The target is a bacteriocin immunity protein from Streptococcus.

Target sequence: MPQSKNEQDKKVLSVVQELSQLLIGYKYDEAWGKAGELSGLLKNTESLTLPSYMLDMLKQHLKSYYYQQEQVNKSHKAQLAIGHKLEDFQ

Starting nanobody sequence, numbered sequentially: EVQLVESGGGVVQPGRSLRLSCAASGFTFSQYGMHWVRQAPGKGLEWIGNILPLDFTSYNPSLKSLVTISRDDSTNTLYLQMNSLRAEDTAIYYCARLGYYSPRIEYWGKGTLVTVSS

The two are predicted to dock like this:
Amino acid sequence: MPQSKNEQDKKVLSVVQELSQLLIGYKYDEAWGKAGELSGLLKNTESLTLPSYMLDMLKQHLKSYYYQQEQVNKSHKAQLAIGHKLEDFQ
Amino acid sequence: EVQLVESGGGVVQPGRSLRLSCAASGFTFSQYGMHWVRQAPGKGLEWIGNILPLDFTSYNPSLKSLVTISRDDSTNTLYLQMNSLRAEDTAIYYCARLGYYSPRIEYWGKGTLVTVSS
């Protein structure tokens, strides 16, 4: 069933609330996944009726979140250090 | 099932440009960060860069001026643009997907070979 734009707006706001609660509760693993979900919803704006300034503000907060995560994780070094060996690609 | 399939590799002359593609399926592409990694003959893995959701990118400082990572969420495709190719850029190039619960790489593509040769 096609979702109304009002329903997708509510989903965006609900995911924002959930992400905020996860961060307040220091549930960083779940917050990572929720941030990805929010990012996906904000890339598909065709079904959203939220004001464009609000969508932009949410995107900027997510970009700031991702910047902070990249500083903490140093992802190119930490991920390669924990990543799979070449033979694991088989 | 998560699948990552690289393409666009081949033999290319030094100084030329090449764009690699990574076709993704089996997951909601726009929700995940992606990496490009390469492995030259006889060497370990070298991180090229990443692109997170909402197109936030980071690059290996030694490659930053030579590469650009982009994504097209409407076609579930990740791209690596490489410019001014050198013989030392000869490698197998892999795309990789981050995990849902962490920024660790959980899935790797099979790789595409780029050979830079005159």

All complexes described here are modeled, and the binding outcomes drawn from them are predictions, not measurements.

The first design carries Q31->E in CDR1, where the binder's glutamine rests against target G36 and E37. After this mutation, the binder is predicted to lose affinity relative to the starting nanobody, which remains the current lead. The variant cannot be placed reliably, but repulsion between the new carboxylate and target E37 is a plausible cause.

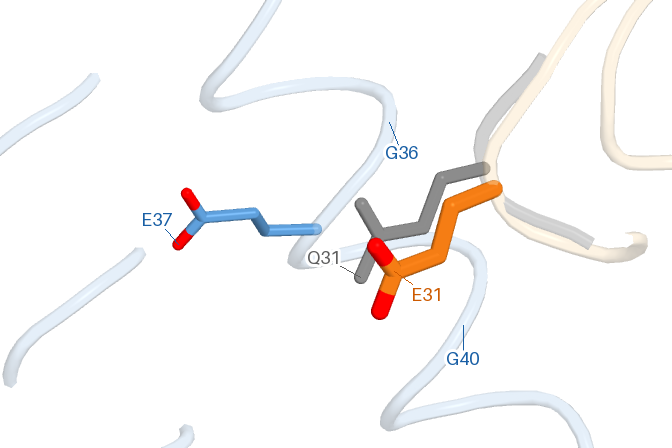
Q31->E, with the old side chain in gray, the new one in orange and target G36, E37 and G40 in blue. Here and below, any dashes link polar atoms that lie close in one sampled model; the description keeps to bonds found in a majority of the models.

The next design combines L52->N, P53->A and Y100->P. Binder L52 touches target Y66 and E70, and binder P53 also meets Y66. Binder Y100 makes a backbone-to-backbone hydrogen bond with target G33 and another hydrogen bond to target E37. Following these mutations, the modeled complex is less stable. No dependable pose emerges. Proline's lack of an amide hydrogen could disrupt the backbone pairing, although the three effects cannot be separated.

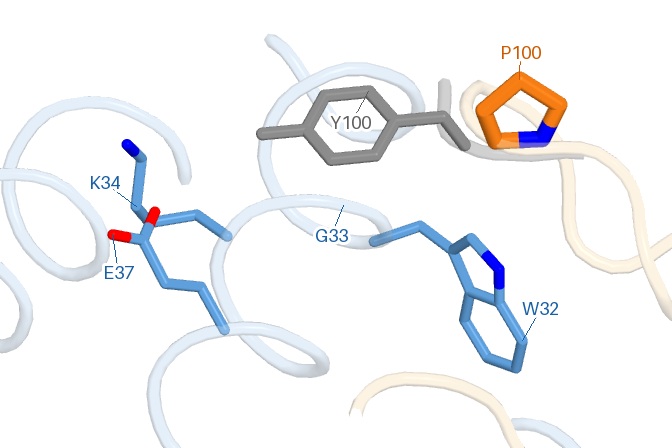
Y100->P beside target W32, G33, K34 and E37.

Y100->E alone replaces the CDR3 tyrosine that bonds to target G33 and E37. The bottom line is poorer predicted binding. The new contacts are uncertain, but this mutation, like Q31->E, may put a negative charge too near target E37.

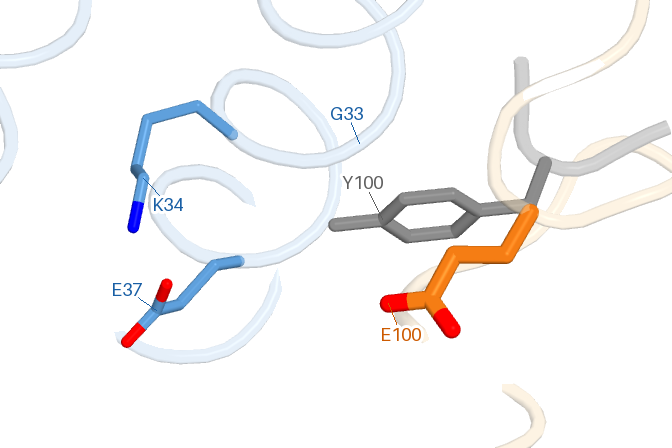
Y100->E with target G33, K34 and E37.

S30->N, Q31->K and L54->W are made together. Binder S30 grazes target G36 and G40, Q31 meets target G36 and E37, and L54 lies against target S39 and L62. After these mutations, the binder is expected to have lower affinity than the current lead. Its placement is unresolved. Tryptophan may be too large for the leucine's site, but either CDR1 change could also contribute.

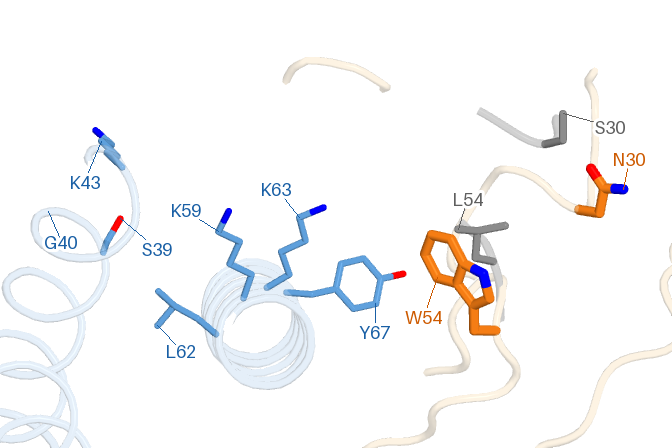
L54->W and S30->N among target residues including S39, G40, K43 and L62.

R104->W changes a CDR3 arginine that has no persistent contact with the target. Following this mutation, the complex is computed to be less stable. The variant has no well-defined pose, and the contacts do not explain the loss.

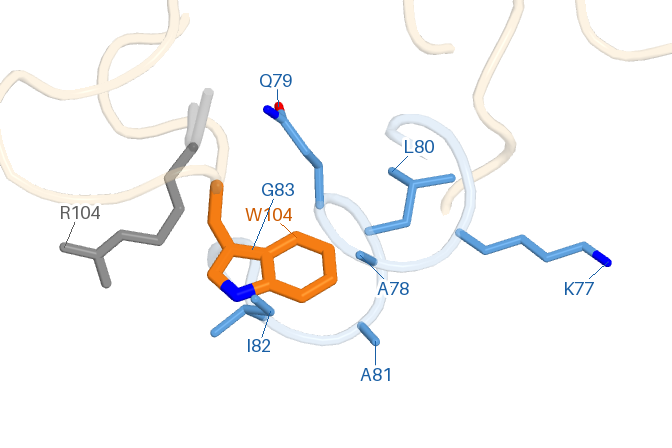
R104->W laid onto the earlier design's pose, with target K77 through G83.

F56->N alters the CDR2 phenylalanine that sits against target Y66, Y67 and E70. The net prediction is poorer binding. No reliable arrangement is found; a small polar amide probably cannot cover the two target tyrosines as an aromatic ring does.

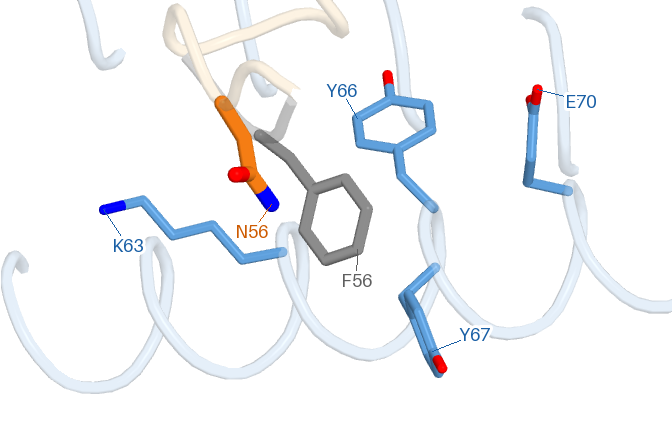
F56->N with target K63, Y66, Y67 and E70.

H35->D replaces a CDR1 histidine that makes no lasting target contact. After this mutation, the binder shows a predicted gain in affinity, and the design becomes the current lead. Binder D35 forms a salt bridge with target K77, and the pose shifts. Binder W47 and S58 now reach target K74, and the backbone of binder P103 hydrogen bonds to target K77. Binder L98 loses its packing against target W32, and binder Y100 its bond to target E37. Pairing the target lysine with an opposite charge, together with the other new contacts, apparently outweighs these losses.

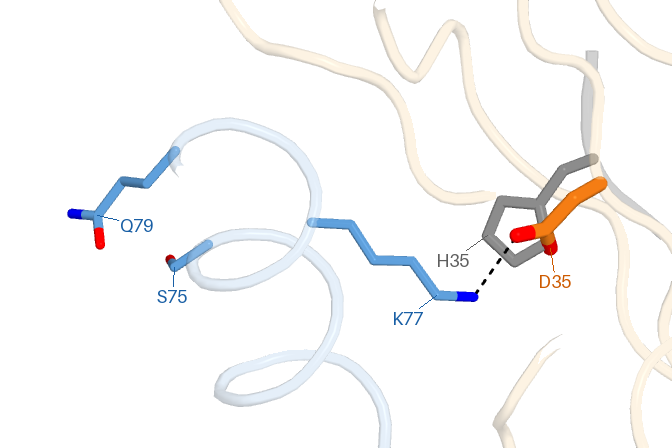
H35->D with target S75, K77 and Q79.

With D35 carried forward, R104->Y changes an arginine that now just brushes target Q90. Following this mutation, the modeled complex is far less stable than that of the current lead. The variant cannot be positioned with confidence, and so faint a contact does not account for so large an effect.

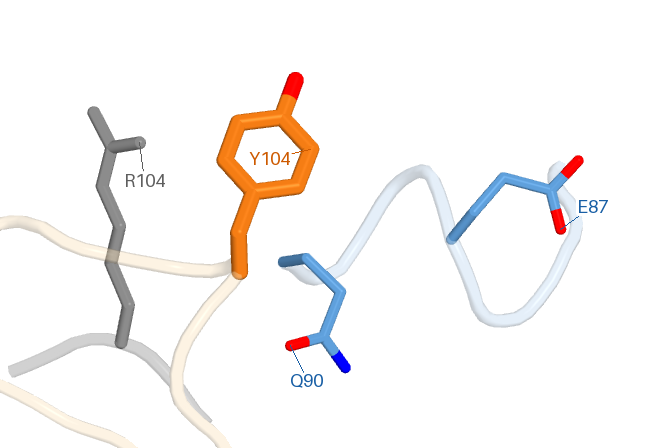
R104->Y laid onto the earlier design's pose, with target E87 and Q90.

G99->M, Y100->Q and P103->F all fall in CDR3. The backbones of these binder residues hydrogen bond to target W32, G33 and K77, respectively, and the proline also lies against target W32 and N73. The bottom line is much poorer predicted binding. The new contacts are unknown. Glycine permits unusual backbone angles and proline restricts them, so replacing both may distort the loop, though no single mutation can be blamed.

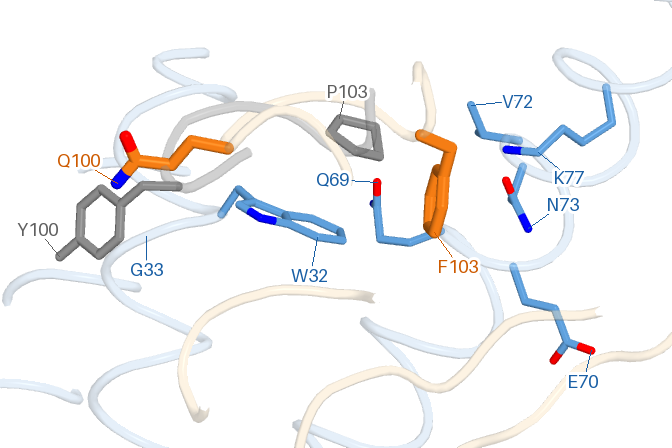
P103->F and Y100->Q among target residues including W32, G33, N73 and K77.

R104->S puts a small polar residue in place of the arginine that skims target Q90. After this mutation, the binder is predicted to suffer a large loss in affinity. Its pose is undetermined. Since serine and both aromatic replacements are disfavored, bulk alone is an unlikely cause; the arginine may contribute through its charge or by supporting CDR3.

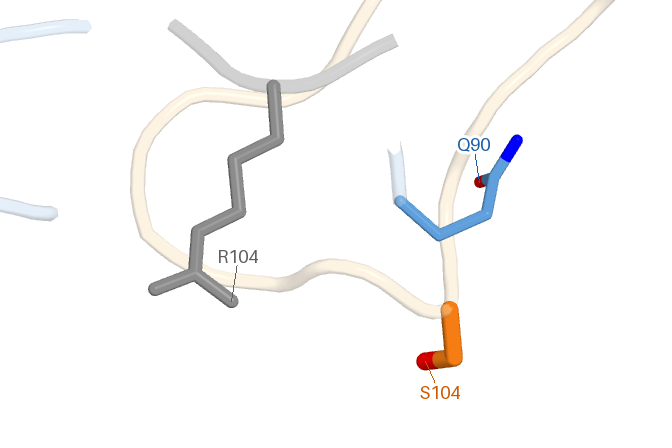
R104->S laid onto the earlier design's pose, with target Q90.

Another design combines D35->E, P53->V and P103->H. Binder D35 pairs with target K77, P53 touches target S39 and Y66, and P103 engages target W32, N73 and K77. Following these mutations, the complex is expected to be much less stable. No trustworthy pose is obtained. The longer acid could misalign the salt bridge, and removing the prolines could loosen two loops, but these possibilities are not distinguished.

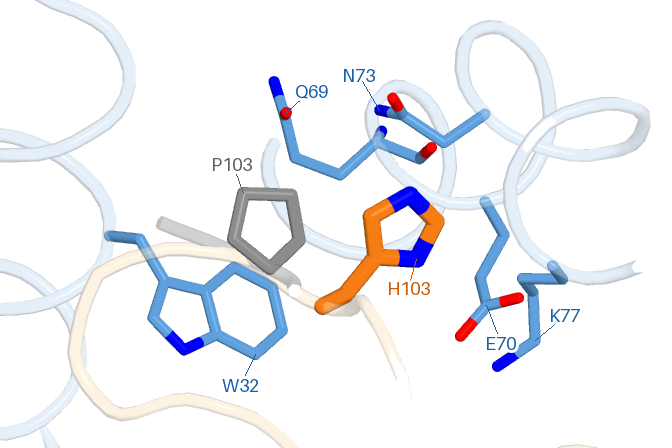
P103->H with target W32, Q69, E70, N73 and K77.

F56->E introduces an acid where the binder's ring meets target Y66, Y67 and E70. The computed result is much poorer binding. Although the new geometry is unclear, glutamate presumably gives up aromatic packing while bringing a like charge toward target E70.

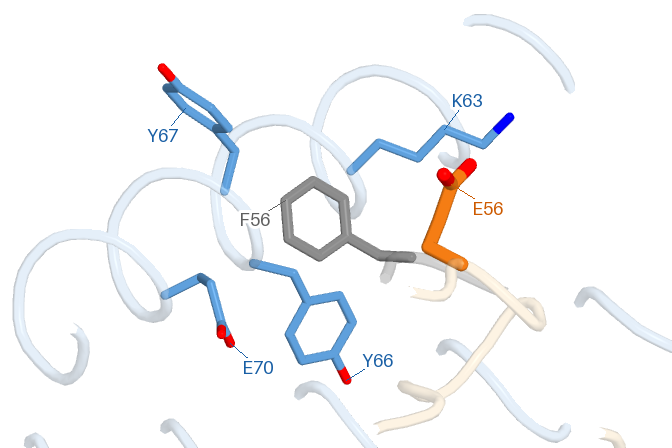
F56->E with target K63, Y66, Y67 and E70.

S102->L changes a CDR3 serine whose backbone hydrogen bonds to target W32. After this mutation, predicted affinity falls far below that of the current lead. The binder finds no clear placement. Leucine could in principle make the same backbone bond, so its larger, nonpolar side chain may instead disturb the loop.

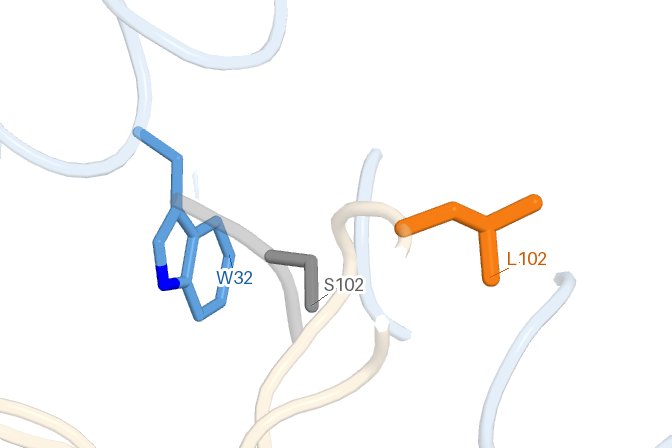
S102->L laid onto the earlier design's pose, with target W32.

Y100->K replaces the tyrosine that rests on target G33 and pairs with its backbone. Following this mutation, the modeled complex is more stable, and the design becomes the current lead, carrying D35 and K100. The lysine keeps the backbone bond but not the packing. No new contact explains the gain. A positive charge may suit the acidic surroundings of target D29, E30 and E37, consistent with the result for Y100->E.

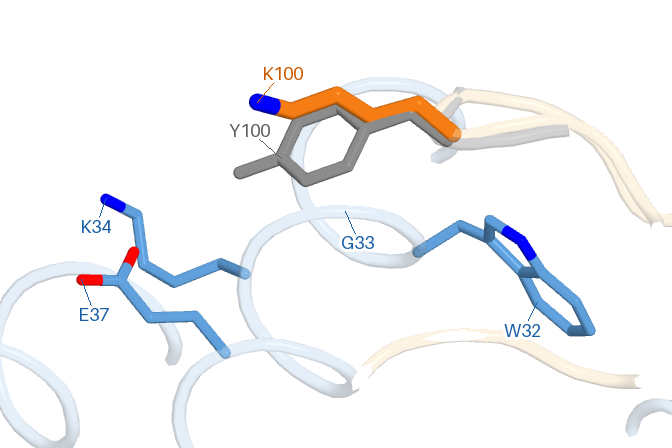
Y100->K with target W32, G33, K34 and E37.

Y32->F, F56->Y and L98->D are introduced together. Binder Y32 has no regular target contact, F56 lies against target Y66, Y67 and E70, and L98 only grazes target W32 and K77. The bottom line is improved predicted binding, and all three mutations join the current lead. Binder D98 forms a salt bridge with target K77, while binder Y56 keeps the same partners and binder F32 still has none. The added charge pairing is the likeliest contributor, but no design isolates it.

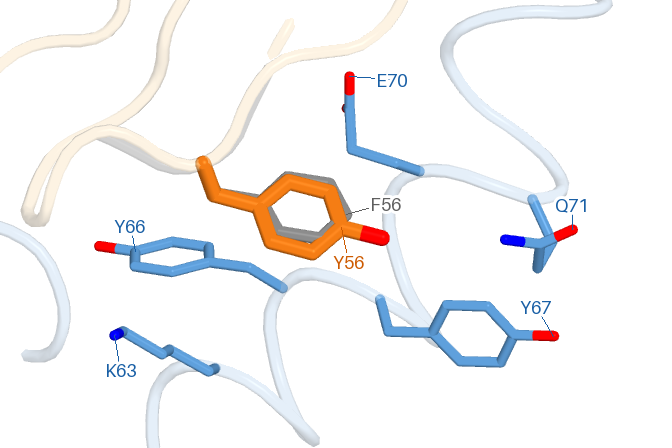
F56->Y with target K63, Y66, Y67, E70 and Q71.

P53->I alters the CDR2 proline that touches target S39 and Y66. After this mutation, the binder shows a large computed loss in affinity. The isoleucine meets target G36 and S39 and bonds through its backbone to target K43, but leaves target Y66. Binder L54 and Y56 gain contact with target K43 and K63, respectively, whereas binder Q31 loses target G36 and E37, and binder W47 loses target A78. Binder R71 also approaches target K43. This meeting of positive charges and the lost packing probably outweigh the gains.

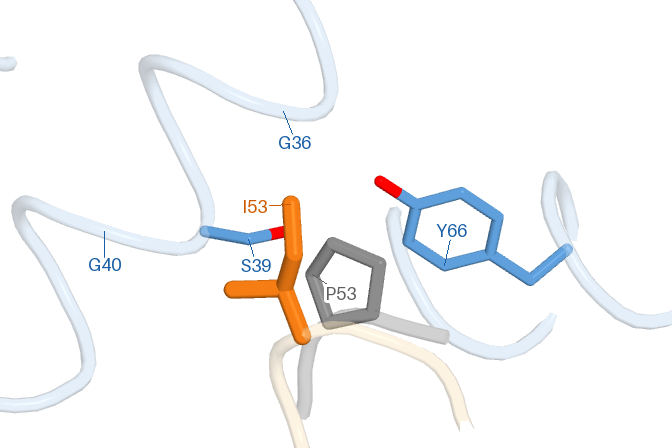
P53->I with target G36, S39, G40 and Y66.

S102->V puts a branched side chain in place of the serine whose backbone bonds to target W32. Following this mutation, the complex is predicted to be less stable. Valine retains that bond, but neighboring binder P103 loses its backbone bond to target K77. As with leucine, a larger nonpolar residue may alter the loop's shape.

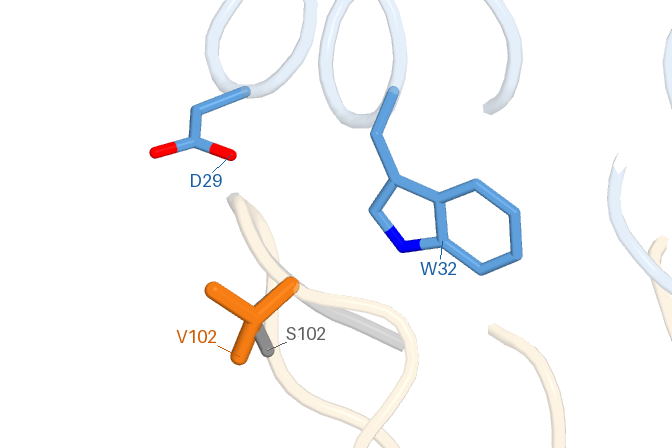
S102->V with target D29 and W32.

S58->N changes a CDR2 serine that hydrogen bonds to target E70 and touches target K74. The net prediction is poorer binding. Asparagine still bonds to target E70 and now lies against it, and binder Y101 gains contact with target G33. The contact between position 58 and target K74 disappears, however, which may explain the preference for serine.

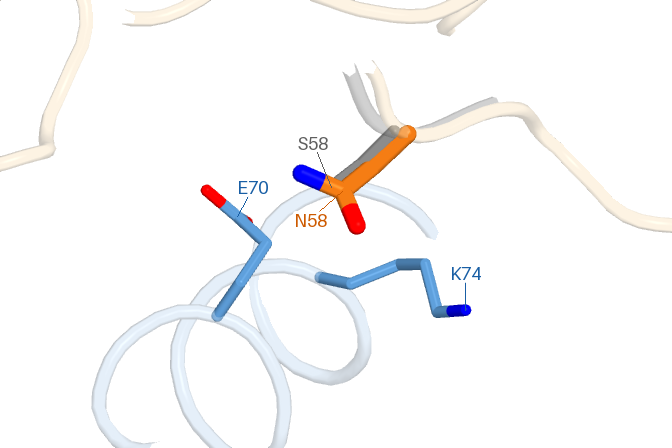
S58->N with target E70 and K74.

Y101->F removes the hydroxyl from a CDR3 tyrosine that rests against target D29. After this mutation, the binder is expected to show roughly equal affinity to the current lead, which is retained. Phenylalanine makes the same contact, suggesting that the hydroxyl adds little.

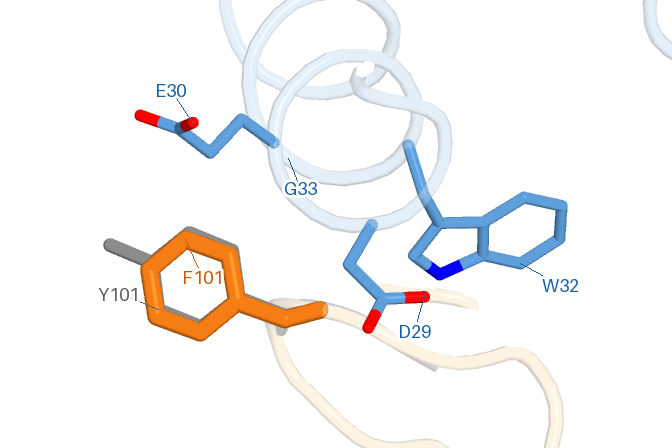
Y101->F with target D29, E30, W32 and G33.

The best design overall carries Y32->F, H35->D, F56->Y, L98->D and Y100->K. It is predicted to bind far better than the starting nanobody, with moderate confidence in the modeled interface.

Final sequence: EVQLVESGGGVVQPGRSLRLSCAASGFTFSQFGMDWVRQAPGKGLEWIGNILPLDYTSYNPSLKSLVTISRDDSTNTLYLQMNSLRAEDTAIYYCARDGKYSPRIEYWGKGTLVTVSS

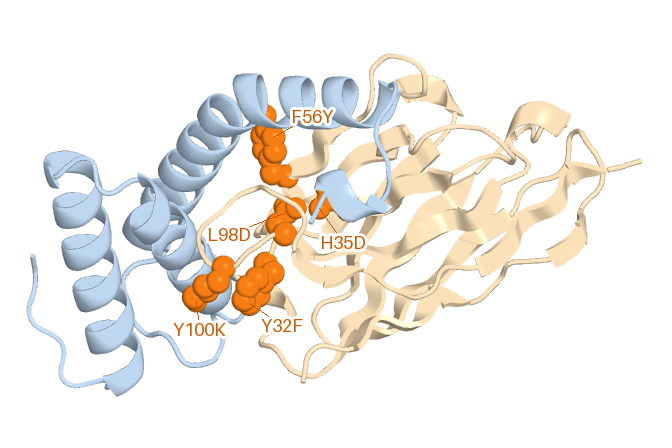
The whole final complex, with the target in pale blue, the binder in pale orange and the side chains that differ from the start as orange spheres.

The predictions favor a binder that matches this target's local charges. Target K77 is met by aspartates at binder positions 35 and 98, with the clearer evidence for 35. Near target E37, lysine is favored at binder position 100, and glutamate is disfavored at both 31 and 100. Target Y66 and Y67 favor an aromatic residue at binder position 56 over a small polar or acidic one. The best model also keeps hydrogen bonds from binder N50 and S58 to target E70, and salt bridges from binder D55 and D73 to target K43, though of these only S58 is tested.

CDR3 holds target W32, G33 and K77 largely through its backbone, so loop shape appears important. The predictions favor keeping binder S102 small and polar and, on evidence from combined mutations, retaining G99 and P103. Either tyrosine or phenylalanine serves at binder position 101. Replacing binder P53 or R104 is disfavored in every design that does so, even though the arginine hardly reaches the target.